User: How can a nanobody grip a largely helical surface where hydrophobic and aromatic side chains lie among charged and polar ones? The target is a plasmid stabilization protein from Flavobacterium.

Target sequence: MKIIWSAEAKYTFYSNRNYLLHHWNQETAKKFLENTIHTINLLIQNPYLGKYKMDLKCNVVLISKQISLHYEIHNDSIVLIIFWDNRQKPKN

Starting nanobody: EVQLVESGGGVVQPGGSLRLSCAASGFTFSDSFMYWYRQAAGIERELIASIGDDGEKTYVKSVKGRFTISRDNSENTMYLQMNSLRAEDTGLYYCAKLMEIEEPDIDTAPREYLYWGQGTLVTVSS

Predicted structure:
């Protein structure tokens, strides 16, 4: 199973990491990195680890209490869509 | 230096049990995500179980209910209790640890962030 990073996933991954580093500390940002790599390793072996959300039309798995990973499952790949900060209100 | 040493492999009959150990050194064991992988002949290593630094456990479907991962942070040791063993459980079992990551490179495959042990052989045969 191949991992593909969308442009939005790349942007939000680094944006969340930089937010944690700037507004919290290096240890919190490092934990986000470790949780992310851990979760991706689990997804490679079990793509259905996350929960399918019909309103979002994608799967969602928690990285931490604050951050969710949205992703799509394709024949031979997992496409990472966005690292969503759970404290953000849905638009509209 | 990170070291992971597996032990407890052997030959067992179908339906039998084995307990694998992974003795760890060279890092703060209690802070680490730890994993068991296995490799049958002719296939790639597969993740079978994980345990987080918070004690949260995951299992792949083929072993859930039969295998139990655990850790003892006071002895820097991870375990895999394997019950109701089947012929398809035969393989080389690896302990793995997630590296500490300060500057991730998204172009690096996630498995390249793992340290590996040498493996211990489990054979399930009648």
């Amino acid at each position: 199973m191949k991992i593909i990073w969308s442009a939005e996933a790349k942007y939000t991954f680094y944006s969340n990491r930089n937010y944690l580093l700037h507004h919290w500390n290096q240890e919190t940002a490092k934990k986000f990195l470790e949780n992310t790599i851990h979760t991706i390793n689990l997804l490679i072996q079990n793509p259905y680890l996350g929960k399918y959300k019909m309103d979002l039309k994608c799967n969602v798995v928690l990285i931490s209490k604050q951050i969710s990973l949205h992703y799509e499952i394709h024949n031979d790949s997992i496409v990472l869509i966005i690292f969503w900060d759970n404290r953000q209100k849905p638009k509209n | 230096e990170v070291q992971l040493v597996e032990s407890g492999g052997g030959v067992v009959q179908p339906g039998g049990s084995l307990r694998l150990s992974c003795a760890a050194s060279g890092f703060t064991f209690s802070d680490s995500f730890m994993y068991w992988y296995r490799q049958a002949a002719g296939i790639e290593r597969e993740l079978i179980a994980s345990i987080g630094d918070d004690g949260e456990k995951t299992y792949v479907k083929s072993v859930k209910g039969r295998f139990t991962i655990s850790r003892d942070n006071s002895e820097n040791t991870m375990y895999l209790q394997m019950n109701s063993l089947r012929a398809e459980d035969t393989g080389l079992y690896y302990c793995a640890k997630l590296m500490e990551i300060e500057e991730p490179d998204i172009d690096t495959a996630p498995r390249e962030y793992l340290y590996w042990g040498q493996g211990t052989l489990v054979t399930v045969s009648s």

Model: It has to cover the nonpolar patches while giving nearby polar groups suitable partners. Every effect on binding described here comes from a computational assessment of a modelled structure, and neither structures nor outcomes are measured. Numbering runs sequentially along each chain, without an antibody scheme.

User: What does F33H+E100R+R111E do?

Model: This design scores below the start. In CDR1, Phe33 lies against target Glu34, Asn35 and His38; histidine hydrogen-bonds to Asn35 but gives up the Glu34 packing. In CDR3, Arg100 loses the salt bridge to target Lys30, which binder Glu102 takes over, and Glu111 loses a backbone hydrogen bond to target Asn41. No single replacement can be blamed.

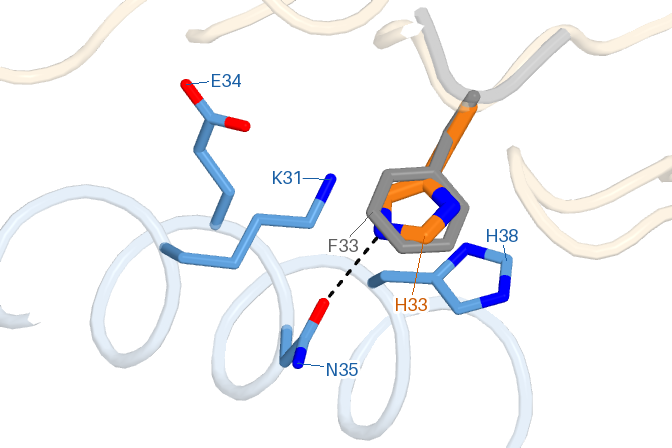
F33H is shown with the old side chain gray, the new one orange, and target Lys31, Glu34, Asn35 and His38 blue. In every panel, a dashed line is a polar contact in that particular model; the discussion ignores those that don't recur across predictions.

User: And F33Q alone?

Model: The modelled interface deteriorates sharply. The nanobody cannot be placed reliably, so glutamine's contacts are unknown. A flexible amide is plausibly a poor substitute for a flat ring resting on the target helix.

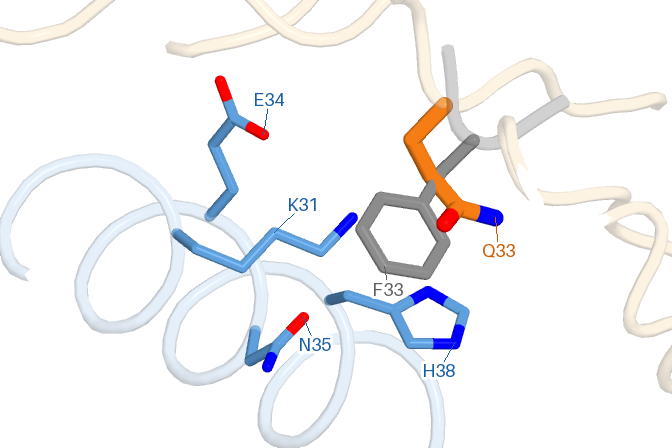
F33Q is shown with target Lys31, Glu34, Asn35 and His38.

User: What about P110G, in CDR3?

Model: It is disfavored by the calculation. Proline nestles against target Ile40 and Ile44, whereas glycine only grazes the area. Losing that nonpolar cover may outweigh the gains elsewhere, which include a salt bridge from binder Asp107 to target Lys10.

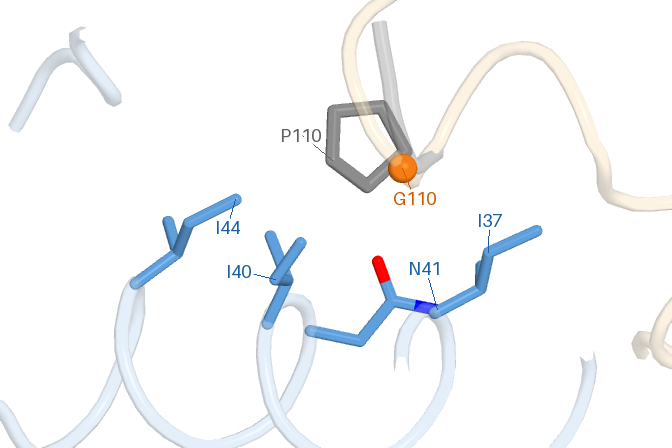
P110G appears beside target Ile37, Ile40, Asn41 and Ile44.

User: How does T58V fare?

Model: It is predicted to be tolerated, with essentially no change. This CDR2 threonine skims target Leu42, and valine packs against it, but the added contact brings no evident benefit. The start remains the incumbent, the design on which new replacements are made and judged.

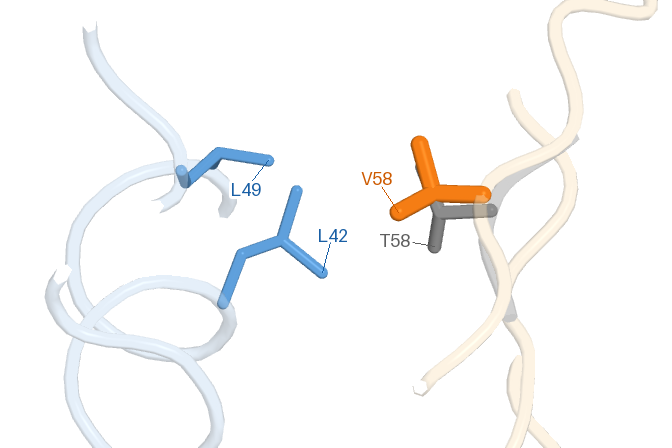
T58V is drawn with target Leu42 and Leu49.

User: What happens with G52L?

Model: Predicted affinity rises, and this design becomes the incumbent. Gly52 in CDR2 has no consistent partner, while leucine reaches target His38. Binder Phe33 and Tyr35 already touch that histidine, so leucine probably helps enclose its ring.

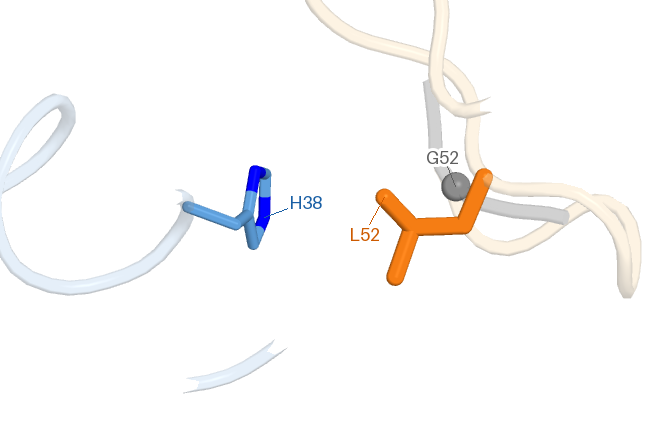
G52L is shown next to target His38.

User: And L52D at the same position?

Model: That scores far below the incumbent. The contact with target His38 disappears, and aspartate finds no steady substitute. A carboxylate can pair with histidine in principle, but this spot appears to favor nonpolar bulk.

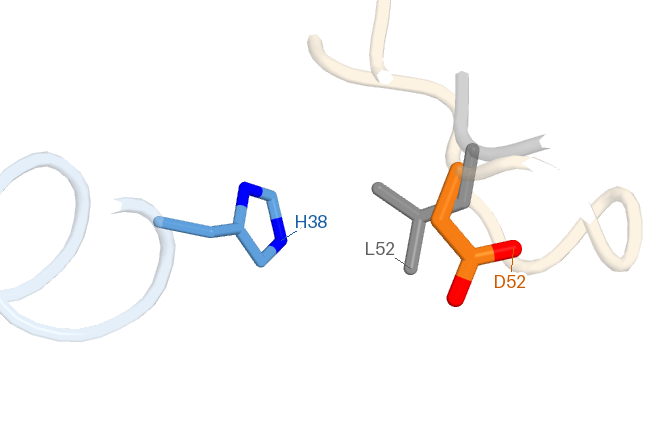
L52D is shown next to target His38.

User: What comes of Y35H+S50T+P110H?

Model: The combination is predicted to be severely damaging, and it yields no trustworthy binding arrangement. In the incumbent, Tyr35 of CDR1 both packs against and hydrogen-bonds to target His38, Ser50 of CDR2 makes only glancing contact, and Pro110 covers target Ile40 and Ile44. Two packing sites may be disturbed at once, though their effects cannot be separated.

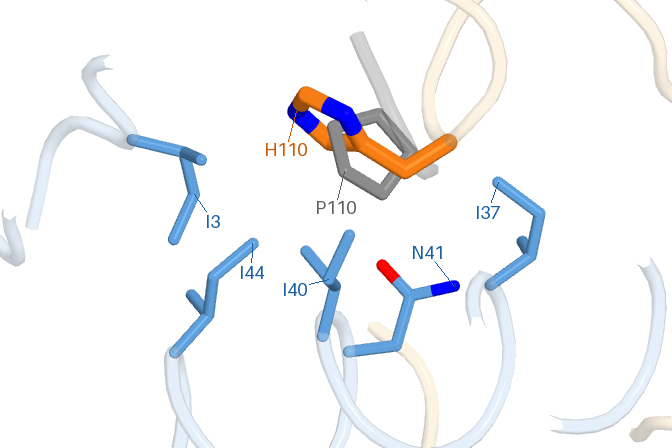
P110H is drawn with target Ile3, Ile37, Ile40, Asn41 and Ile44.

User: How about F33Y+E100R+E102P?

Model: Predicted affinity falls. Tyr33 keeps the ring's contacts and adds a hydrogen bond to target Asn35. However, Arg100 brings a positive charge close to target Lys30, and Pro102 loses the backbone hydrogen bond to target Arg17. The two CDR3 replacements look the likelier causes, but neither is isolated.

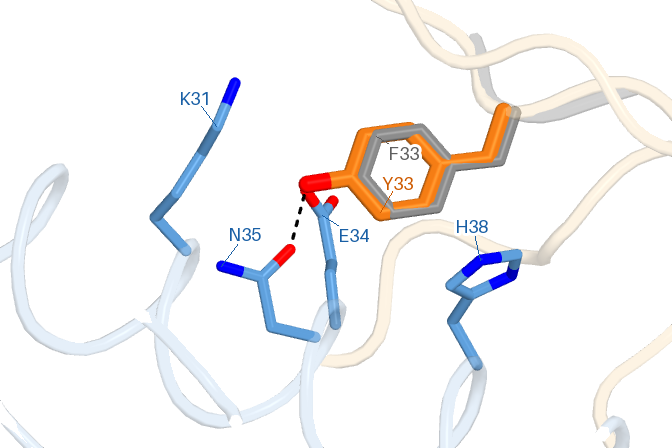
F33Y appears with target Lys31, Glu34, Asn35 and His38.

User: And S50R+I101N+P110N?

Model: The calculation strongly disfavors it, and the nanobody's placement is too uncertain to read new contacts. Beforehand, binder Ile101 rests on target Ile37, and Pro110 on target Ile40 and Ile44. Polar asparagines may suit those isoleucines poorly, and arginine may be too bulky for the place of binder Ser50.

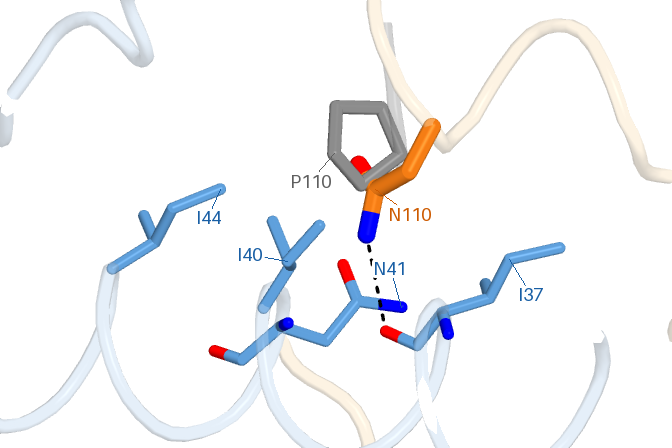
P110N is shown with target Ile37, Ile40, Asn41 and Ile44.

User: What does I106L+A109Q+R111Q do?

Model: The modelled interface improves, and these CDR3 replacements join G52L in the incumbent. Like isoleucine, Leu106 sits against target Trp5, Lys10, Phe13 and Tyr14, but it adds a backbone hydrogen bond to Trp5. Where Ala109 has no steady contact, glutamine touches target Ile3 and hydrogen-bonds to its backbone. Gln111 keeps the backbone bond to target Asn41 and gains contact with Ile44.

Nearby, binder Asp107 pairs with target Lys10, and Pro110 extends its packing to target Ile3 and Asn41. Together, the replacements seem to seat the loop more fully against the target's strand.

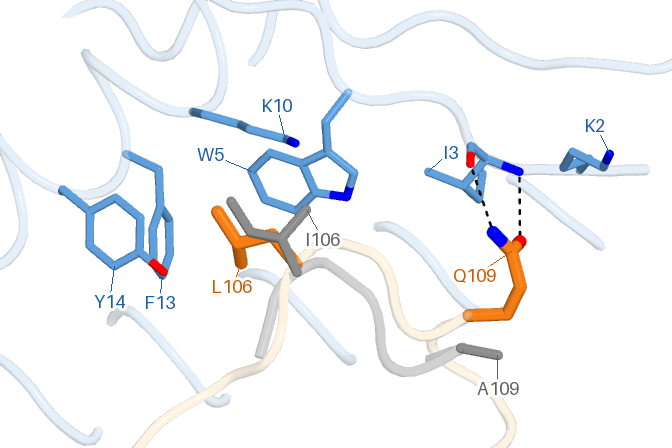
I106L+A109Q is drawn with target Lys2, Ile3, Trp5, Lys10, Phe13 and Tyr14.

User: What about E103D+Q109I+Q111W?

Model: This design scores below the incumbent. Asp103 loses glutamate's salt bridge to target Arg17, perhaps because it is shorter. Ile109 has no amide to bond with the backbone of target Ile3, and Trp111 merely brushes target Asn41 and Ile44. Added hydrophobicity apparently does not replace these specific contacts.

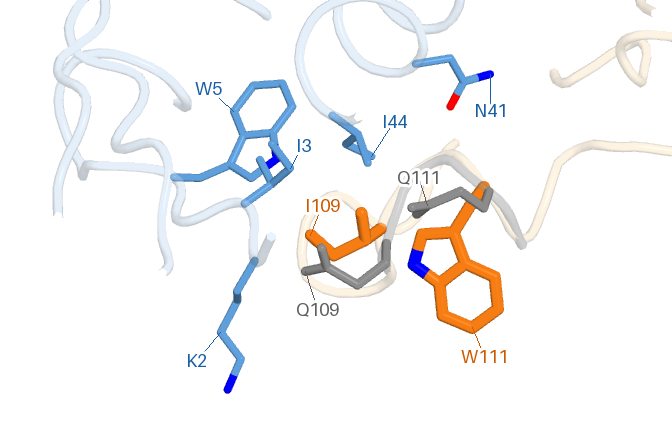
Q109I+Q111W appears with target Lys2, Ile3, Trp5, Asn41 and Ile44.

User: How does F33Y fare by itself?

Model: It scores about level with the incumbent, which keeps Phe33. Tyrosine still lies against target Glu34 and His38 and hydrogen-bonds to Asn35, while binder Gln111 loses its packing with target Ile44. The shared ring seems to matter more than the hydroxyl. This also points toward E100R or E102P in the earlier combination, although the background differs.

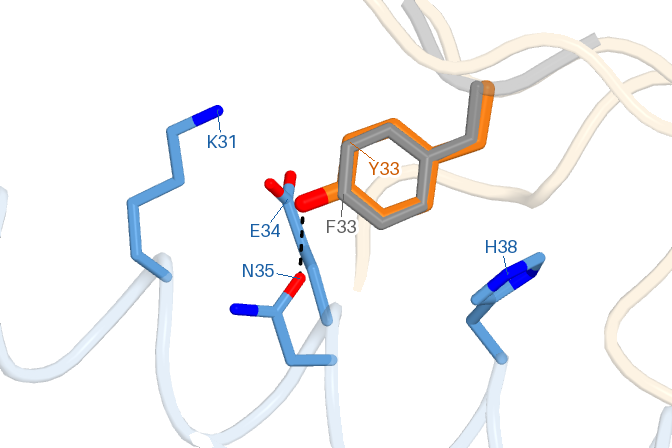
F33Y is shown beside target Lys31, Glu34, Asn35 and His38.

User: And F33H by itself?

Model: Predicted affinity falls steeply. Histidine touches target His38 and bonds to Asn35, but again fails to cover Glu34, and binder Pro104 loses its packing with target Phe13. Taken with glutamine and tyrosine, this suggests that position 33 needs a larger, less polar ring, for which a hydrogen bond does not compensate.

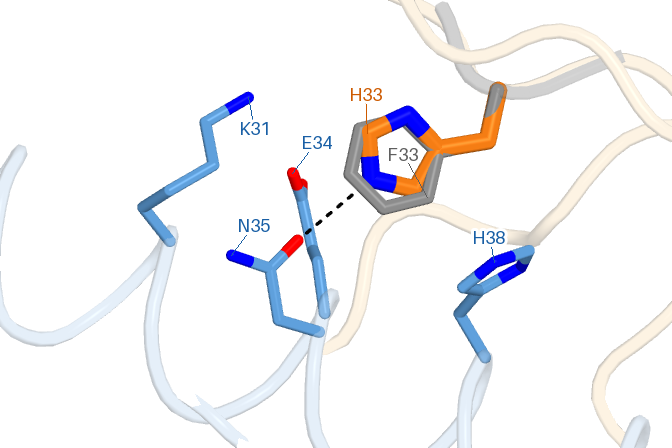
F33H is shown beside target Lys31, Glu34, Asn35 and His38.

User: What happens with the reversal L106I?

Model: The modelled interface deteriorates. Isoleucine retains packing with target Trp5 and Lys10 but loses Phe13, Tyr14 and the backbone bond to Trp5. The salt bridge from binder Asp107 also goes, as does Gln111's contact with target Ile44. This isolates a contribution from leucine in this background, possibly because branching farther from the backbone lets the loop settle better.

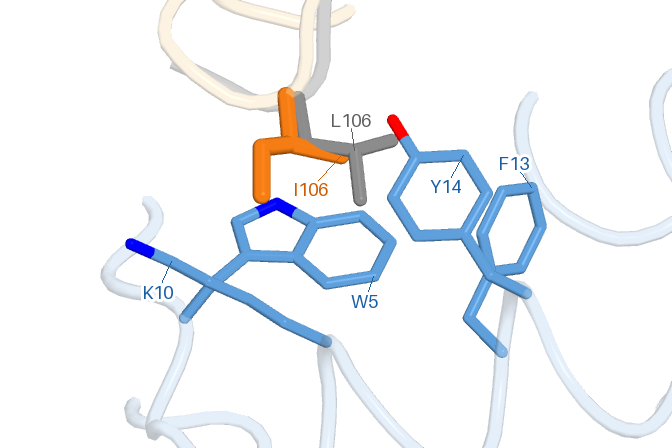
L106I is drawn with target Trp5, Lys10, Phe13 and Tyr14.

User: What about P110T?

Model: Predicted affinity is essentially unchanged, and Pro110 stays. Proline contacts target Ile3, Ile40, Asn41 and Ile44; threonine instead leans on Ile37 and Ile40 and hydrogen-bonds to Asn41. Binder Gln109 loses its packing with target Ile3. Unlike glycine, threonine offers a compact side chain, which may be enough here.

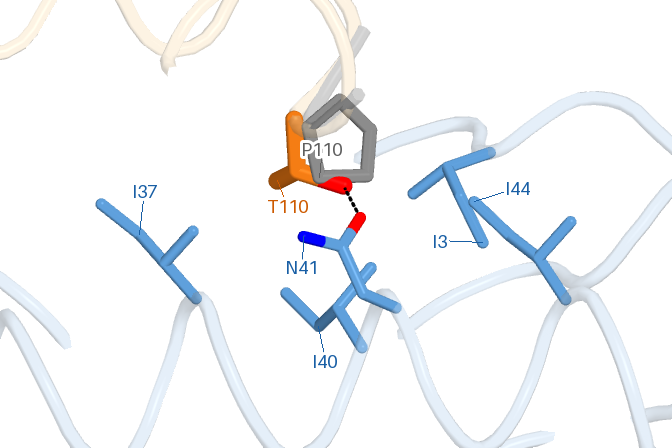
P110T appears with target Ile3, Ile37, Ile40, Asn41 and Ile44.

User: How does F33Q+L106G+D107W turn out?

Model: It is predicted to be highly damaging. Gln33 hardly reaches the target helix, and Gly106 leaves the aromatic patch around target Trp5 without its partner. Trp107 finds target Ile37 but forfeits the Lys10 salt bridge, while binder Gln109 and Gln111 lose contacts too. The loss is probably shared, although F33Q alone is already strongly disfavored in the starting nanobody.

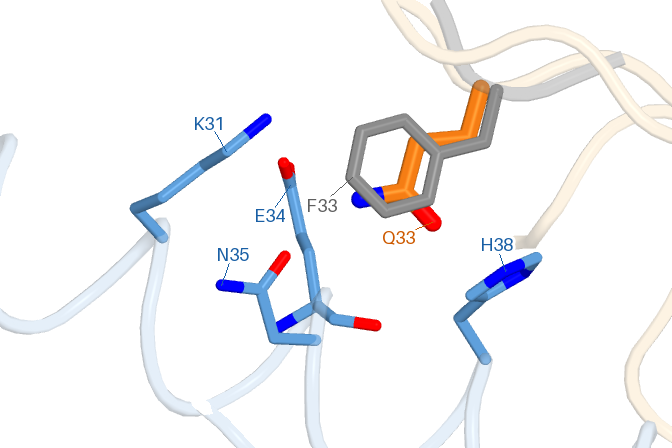
F33Q is drawn with target Lys31, Glu34, Asn35 and His38.

User: And Y35R?

Model: That design scores far below the incumbent, with no dependable model of the complex. Tyrosine offers target His38 both a ring and a hydrogen bond. A long, positively charged arginine presumably cannot reproduce that fit.

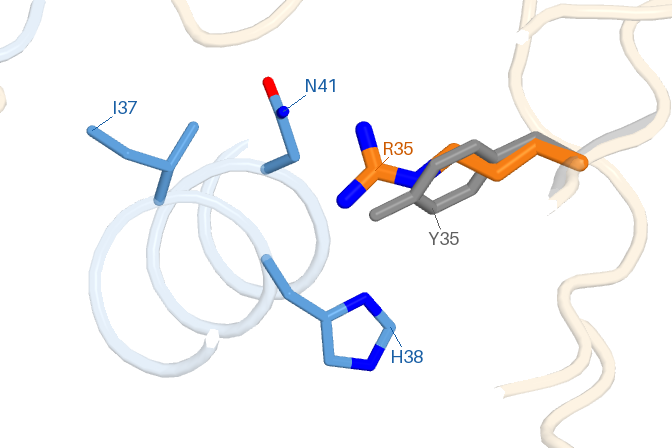
Y35R, laid onto the earlier design's pose, is shown with target Ile37, His38 and Asn41.

User: What does Y113L do?

Model: It is predicted to be tolerated, without gain, so the incumbent keeps Tyr113. Either side chain at this CDR3 position rests on target Ile37, suggesting that aromaticity is dispensable. Binder Pro110 and Gln111 lose contacts with target Asn41 at no evident cost.

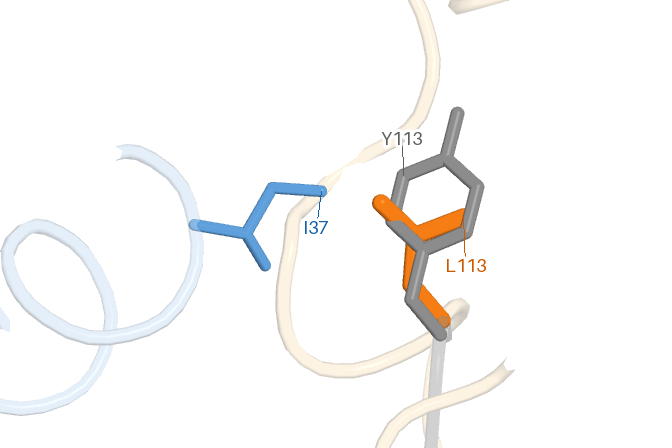
Y113L is shown next to target Ile37.

User: Which design is best overall?

Model: The one carrying G52L+I106L+A109Q+R111Q scores far above the start, and its interface is predicted with confidence.

Final nanobody: EVQLVESGGGVVQPGGSLRLSCAASGFTFSDSFMYWYRQAAGIERELIASILDDGEKTYVKSVKGRFTISRDNSENTMYLQMNSLRAEDTGLYYCAKLMEIEEPDLDTQPQEYLYWGQGTLVTVSS

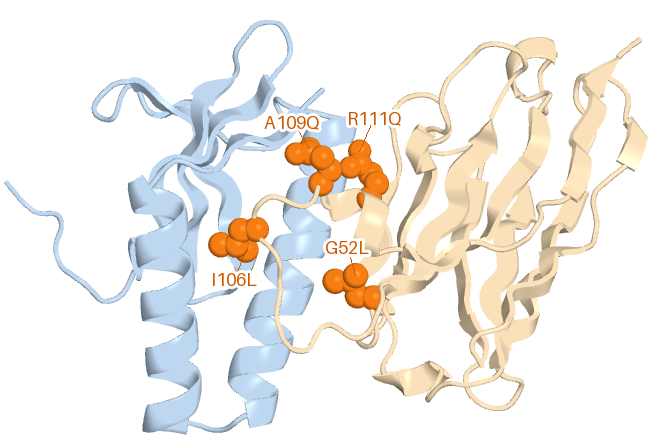
The whole final complex is shown with the target pale blue, the binder pale orange and the side chains that differ from the start as orange spheres.

User: So what does this target want from a binder?

Model: The predictions favor surrounding target His38 with phenylalanine or tyrosine at binder position 33, tyrosine at 35 and leucine at 52. In CDR3, they favor leucine at 106 against target Trp5, Phe13 and Tyr14, and compact proline or threonine at 110 against target Ile40. Position 113 accepts tyrosine or leucine.

Around that packing, the favored design has glutamines at 109 and 111, and acidic residues at 100, 103 and 107 facing target Lys30, Arg17 and Lys10, respectively. Support for these comes only from combined replacements, so it is less certain.

The calculations argue against histidine or glutamine at 33, arginine at 35, aspartate at 52, isoleucine in place of Leu106 and glycine at 110. More tentatively, they discourage a positive charge beside target Lys30. Overall, they favor adding polar contacts where the nonpolar packing is also preserved.